# Mutating an antibody Fv against a DUF5808 domain-containing protein

The target is a DUF5808 domain-containing protein from an Acidimicrobiia bacterium.

Target sequence, possibly a single domain: MRTTARTDKKSRSGNWKPLKILALGLVIAAVIKELRLPQEERTWHGALGGFVPYDFRMPTMDKVKHTFWDPEGSIIVDRVFGVGWTINLGAVVAKVRSLAG

Starting Fv, with heavy and light chains each numbered sequentially: VH: DVQLQESGPSLVKPSQTLSLTCSVTGDLIELYAWSWIRKFPGNRLEYMGYVNVVGKAKYNPSLKSRISITRDTSKNQYYLDLNSVTTEDTATYYCANRNGDYWGQGTLVTVSA VL: DIVLTQSPATLSVTPGNSVSLSCRASQSIDENLHWYQQKSHESPRLLIKYASLLESGIPSRFRGRGRGTRFRLSINSVETEDFGMYFCQQTHDLIFTFGGGTKLEIK

All structures and binding effects here are computed; nothing has been measured.

## Round 1: heavy Tyr50 to His

Heavy Tyr50, in CDR-H2, rests against the target's Glu72 and hydrogen-bonds to it. Is the His variant predicted to be the better binder?

Result: Yes, predicted better, and it becomes the incumbent.

His keeps the hydrogen bond. Heavy Arg98 gains one to the Glu72 backbone and light Leu94 reaches Glu72, though light Leu53 leaves the target's Arg57. The smaller ring may let its neighbours settle around the glutamate.

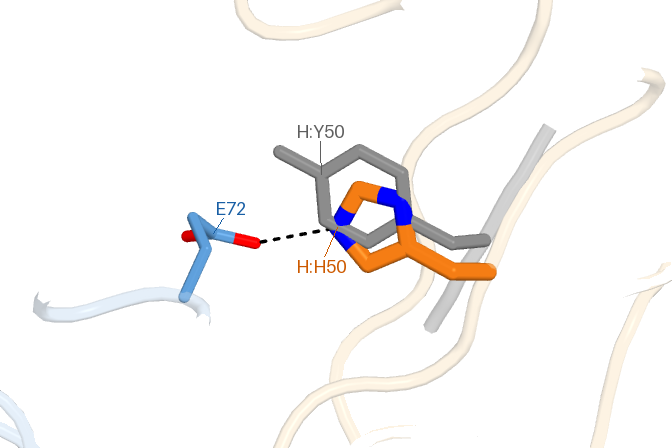
Heavy Tyr50 to His beside Glu72, with the old side chain gray, the new one orange and the target blue. Only one of the repeated predictions is pictured each time, with dashes for its possible hydrogen bonds; the description keeps to bonds found in a majority of the models.

## Round 2: heavy Arg98 to Trp, light Tyr50 to Ser

Heavy Arg98, in CDR-H3, forms a salt bridge with the target's Asp70 and holds Glu72. Light Tyr50, in CDR-L2, lies against the target's Asp62 and Lys63. Do these mutations make the modelled antibody less sticky?

Result: Yes, far less sticky by prediction.

No reliable binding arrangement emerges. Losing a positive charge beside an acidic loop could be responsible, as could losing a broad aromatic surface.

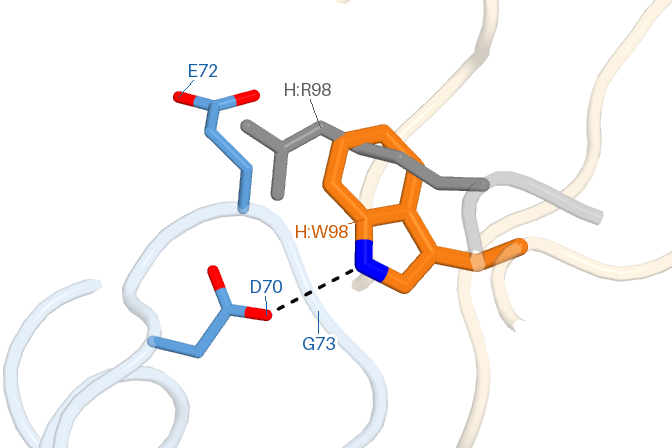
Heavy Arg98 to Trp, with the target's Asp70, Glu72 and Gly73.

## Round 3: heavy Ala33 to Gln

Heavy Ala33, in CDR-H1, sits against the target's Gly73. What's the likely effect of Gln here?

Result: Likely a large loss in binding.

The complex can no longer be modelled with confidence. A methyl group meeting a glycine suggests a close fit, probably too close for glutamine.

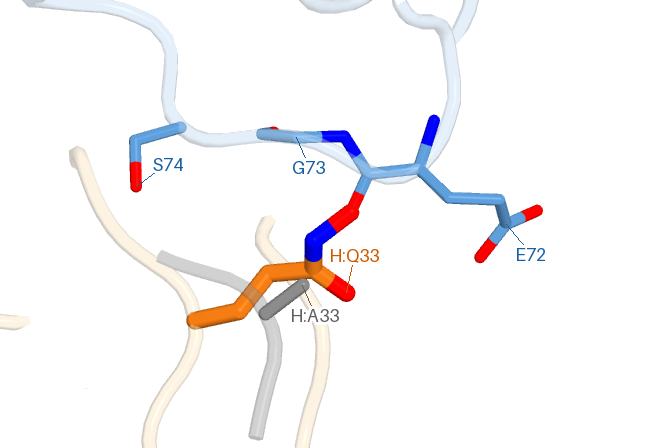
Heavy Ala33 to Gln, with the target's Glu72, Gly73 and Ser74.

## Round 4: heavy Tyr32 to Asn, light Phe96 to Tyr

Heavy Tyr32, in CDR-H1, leans on the target's Ser74, while light Phe96, in CDR-L3, has no consistent target contact. How would you characterise the effect of this pair?

Result: Favourable: predicted binding improves, and both mutations join the incumbent.

Heavy Asn32 still touches Ser74 and now hydrogen-bonds to it, and heavy Glu30 gains a backbone hydrogen bond to the target's Lys95. Light Tyr96 finds no steady partner. On the heavy chain, Ala33 loses the target's Gly73, Val53 loses Ile75 and Arg98 loses its Asp70 salt bridge. A small amide plausibly suits serine, but neither mutation is tested alone.

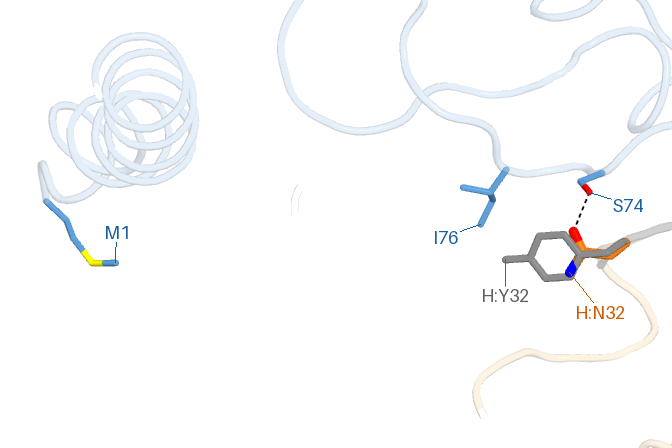
Heavy Tyr32 to Asn, with the target's Met1, Ser74 and Ile76.

## Round 5: light Glu55 to Ser, light Leu94 to Met

Light Glu55, in CDR-L2, grazes the target's His45, and light Leu94, in CDR-L3, rests on its Glu72. Is this double mutant predicted to bind better?

Result: No, predicted far worse.

Its placement on the target becomes uncertain. Flexible Met may support Glu72 less well than branched Leu, or Glu55 may help shape its own loop; the pair cannot tell us which.

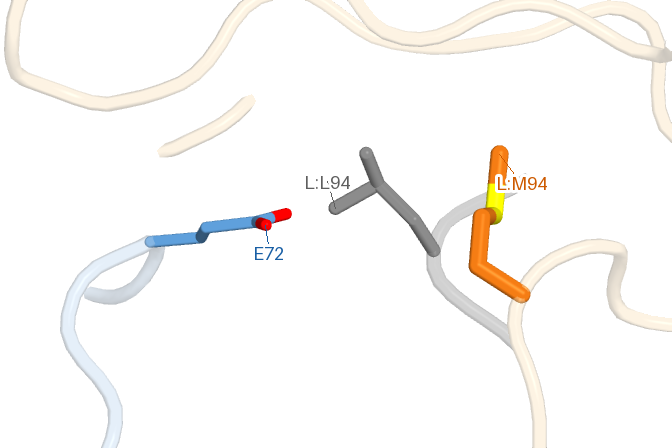
Light Leu94 to Met, with the target's Glu72.

## Round 6: light Ser52 to Tyr

Light Ser52, in CDR-L2, only brushes the target's Thr60. With Tyr, is the antibody expected to lose stickiness?

Result: No, it is predicted to be about equally sticky, and the incumbent stays.

The ring settles on Thr60, but light Glu31 loses its close fit against the target's Asp62. The changes may cancel.

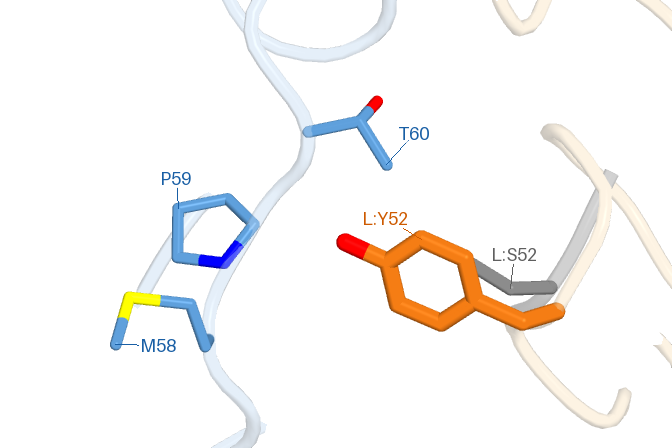
Light Ser52 to Tyr, with the target's Met58, Pro59 and Thr60.

## Round 7: light Leu54 to Ile

Light Leu54, in CDR-L2, hydrogen-bonds through its backbone to the target's Arg57. What is Ile likely to do?

Result: Likely no real change in binding, so Leu stays.

Ile bonds to both Arg57 and the target's His45, as Leu did in the starting design. These bonds use the antibody's main chain, which probably makes similar side chains interchangeable.

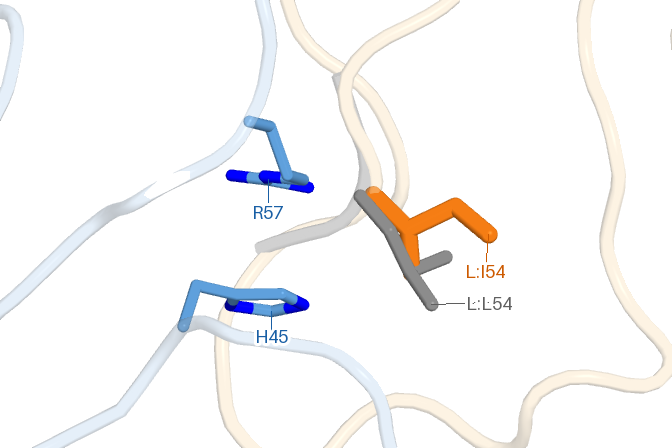
Light Leu54 to Ile, with the target's His45 and Arg57.

## Round 8: heavy His50 to Tyr

Heavy His50 hydrogen-bonds to the target's Glu72, and this mutation restores the starting residue. How does it affect modelled binding?

Result: Unfavourable: predicted binding suffers badly.

No dependable complex is found. This agrees with round 1 that the smaller ring fits better. Since the starting design accommodated Tyr, the round 4 mutations may have made the site less forgiving.

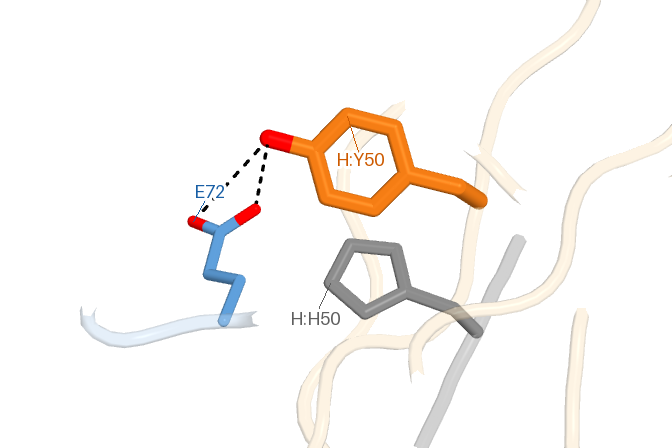
Heavy His50 to Tyr, with the target's Glu72.

## Round 9: light Asp30 to Gly

Light Asp30, in CDR-L1, sits close to another negative charge, the target's Asp62. Is the Gly variant the better predicted binder?

Result: Yes, predicted better, and it takes over as incumbent.

Gly makes only glancing contact with Asp62, and nothing new forms elsewhere. Relief of charge repulsion is the likeliest explanation, though added backbone freedom could contribute.

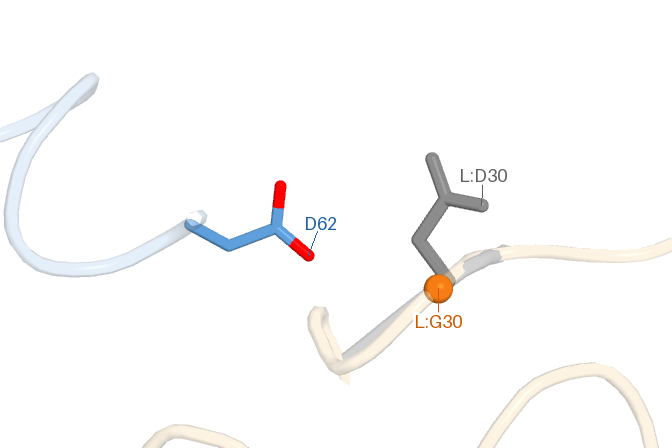
Light Asp30 to Gly, with the target's Asp62.

## Round 10: light Glu31 to Ala, light Leu54 to Ile

Light Glu31, in CDR-L1, touches the target's Thr60 and hydrogen-bonds with Asp62 despite their like charges. Light Leu54 makes backbone bonds to the target's His45 and Arg57. Does the pair reduce predicted stickiness?

Result: No, predicted stickiness is about equal, and neither mutation is kept.

Ile54 preserves its bonds. Ala31 retains Thr60 and its own backbone bond to Asp62, shedding the repulsion but also glutamate's other contacts there. Light Leu53 slips off Thr60. Those losses may offset the electrostatic relief.

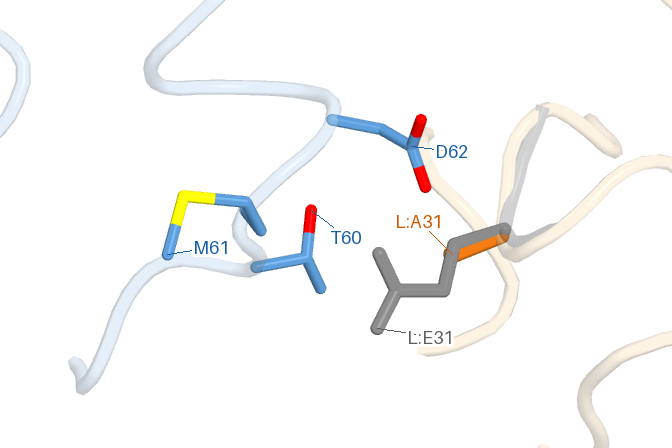
Light Glu31 to Ala, with the target's Thr60, Met61 and Asp62.

## Round 11: light Thr91 to Ile

Light Thr91, in CDR-L3, just reaches the target's His66. What's the likely effect of Ile?

Result: Likely no real change in binding, and the incumbent holds.

Ile is equally marginal against His66, while light Tyr50 loses touch with the target's Thr60. The greasier side chain apparently buries too little here to matter alone.

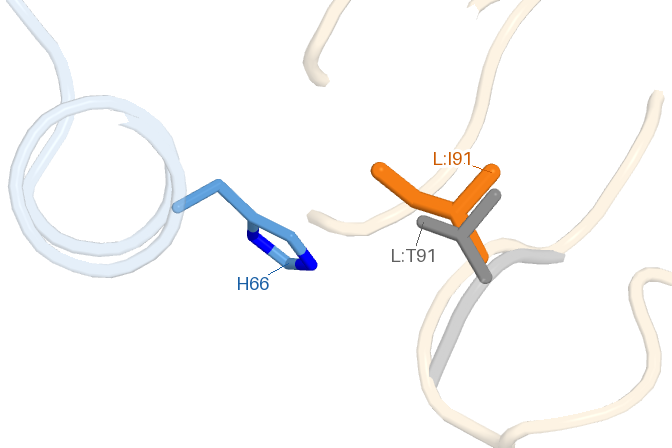
Light Thr91 to Ile, with the target's His66.

## Round 12: light Ile29 to Tyr

Light Ile29, in CDR-L1, has only faint contact with the target's Asp62. How would you describe the effect of Tyr?

Result: Neutral: predicted binding is essentially unaltered, so Ile remains.

Tyr engages Asp62 no more closely, suggesting that its extra bulk is not directed at the target.

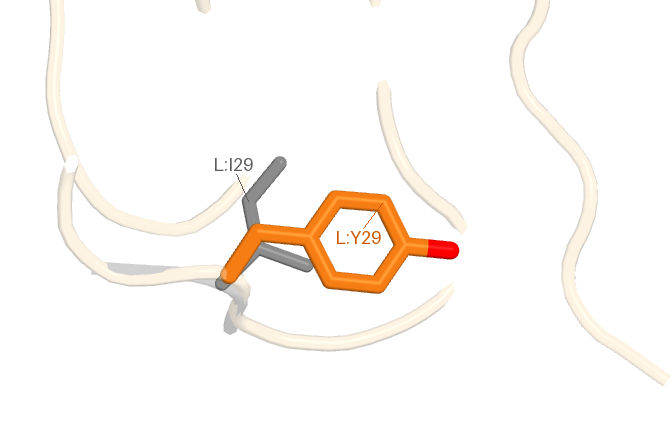
Light Ile29 to Tyr, with no target residue near enough to draw.

## Round 13: light Tyr50 to Glu, light Ser56 to Thr

Light Tyr50 spans the target's Thr60, Asp62 and Lys63. Light Ser56, also in CDR-L2, skims its His45 and Gly46. Is this variant predicted to be the better binder?

Result: No, predicted much worse.

Thr56 rests on Gly46, while Glu50 touches only Asp62, placing acid against acid. Light Asn32 and Glu31 each lose a hydrogen bond to Asp62, and heavy Asn52 loosens against the target's Glu72. Repulsion and the missing ring are the likely causes, although Thr56 may share the blame.

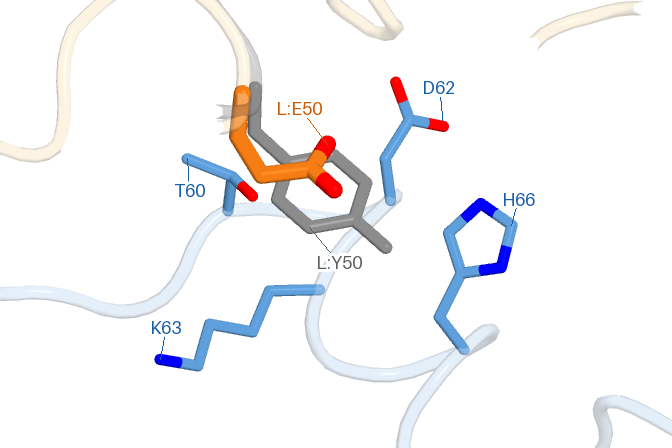
Light Tyr50 to Glu, with the target's Thr60, Asp62, Lys63 and His66.

## Round 14: light Glu31 to Ala, Ser52 to Tyr, Leu54 to Ile and Thr91 to Ile

Light Glu31 contacts the target's Thr60 and Asp62, and light Leu54 bonds to its His45 and Arg57. Light Ser52 and Thr91 graze the target's Thr60 and His66, respectively. Is the combination expected to be less sticky?

Result: No, it is predicted to be stickier, and all four enter the incumbent.

Tyr52 covers Thr60 and hydrogen-bonds to the backbone of the target's Met58, and Ile91 now sits firmly against His66. Ala31 and Ile54 keep their backbone bonds, while light Tyr50 and Leu53 give up Thr60. Each mutation looked neutral earlier, so small benefits may be adding up, or the side chains may fit better together.

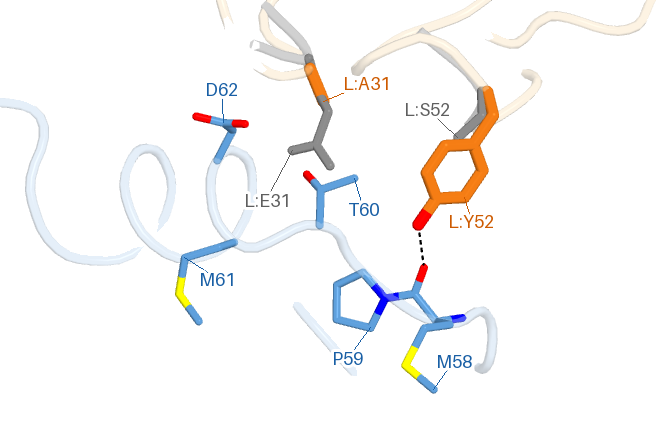
Light Glu31 to Ala and Ser52 to Tyr, with the target's Met58 through Asp62.

## Round 15: light Ser56 to Gln, light Tyr96 to His

Light Ser56 now hydrogen-bonds to the target's His45, and light Tyr96 lightly touches its His66 and Asp70. What are these mutations likely to do?

Result: Likely no real change in binding, and the incumbent stands.

Gln56 trades the hydrogen bond for contact with the target's Gly46, and His96 has no lasting partner. Heavy Glu30 loses its bond to the target's Lys95, and heavy Asn32 loosens against Ser74. The contacts do not explain why these losses cost so little.

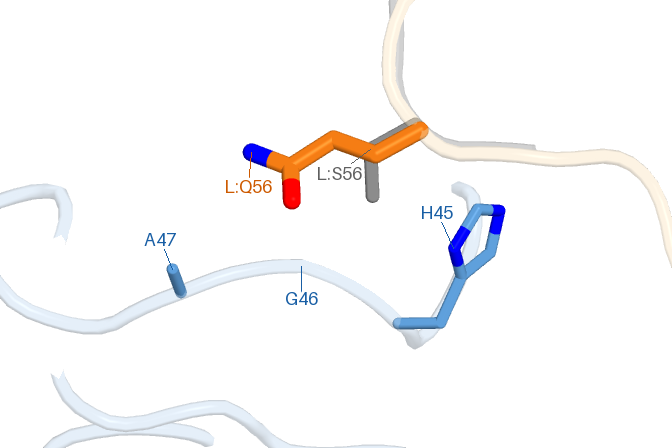
Light Ser56 to Gln, with the target's His45, Gly46 and Ala47.

## What this target wants

The best design comes from round 14. It carries heavy Asn32 and His50 with light Gly30, Ala31, Tyr52, Ile54, Ile91 and Tyr96. Its interface is confidently modelled, and it is predicted to bind far better than the start.

Final sequence: VH: DVQLQESGPSLVKPSQTLSLTCSVTGDLIELNAWSWIRKFPGNRLEYMGHVNVVGKAKYNPSLKSRISITRDTSKNQYYLDLNSVTTEDTATYYCANRNGDYWGQGTLVTVSA VL: DIVLTQSPATLSVTPGNSVSLSCRASQSIGANLHWYQQKSHESPRLLIKYAYLIESGIPSRFRGRGRGTRFRLSINSVETEDFGMYFCQQIHDLIYTFGGGTKLEIK

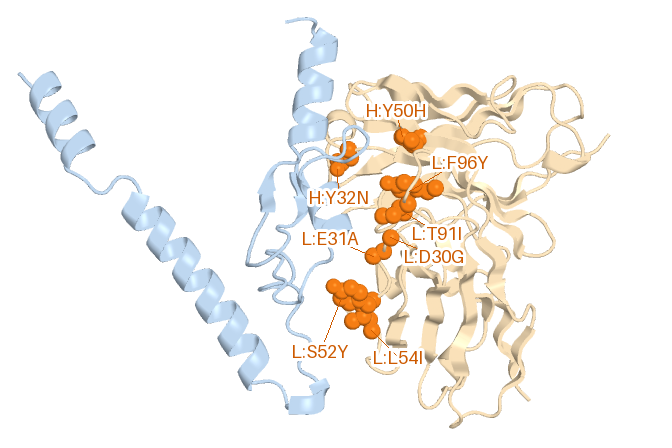
The final complex, with the target pale blue, the antibody pale orange and mutated side chains as orange spheres.

Around the target's Glu72 loop, the predictions favor compact hydrogen-bonding residues: His at heavy 50 and Asn at heavy 52, plus Asn at heavy 32 for Ser74. Heavy Lys58 supplies a salt bridge to Glu72, with heavy Arg98 and light Leu94 alongside. Nonpolar heavy Leu31, Val53 and Val54 cover the target's Ile75 and the helix bearing Lys95.

Around the target's Asp62, they favor uncharged partners: small residues at light 30 and 31, Asn at light 32 and an aromatic ring at light 50. Tyr at light 52 and Ile at light 91 add contact with the target's Thr60 and His66, but help only as part of a combination. Light 54 binds through its backbone and accepts Leu or Ile.

The predictions argue against acids near the target's Asp62, Tyr at heavy 50 and a long side chain at heavy 33. They also suggest leaving heavy Arg98 and light Tyr50, Glu55 and Leu94 in place, though these were only changed in pairs.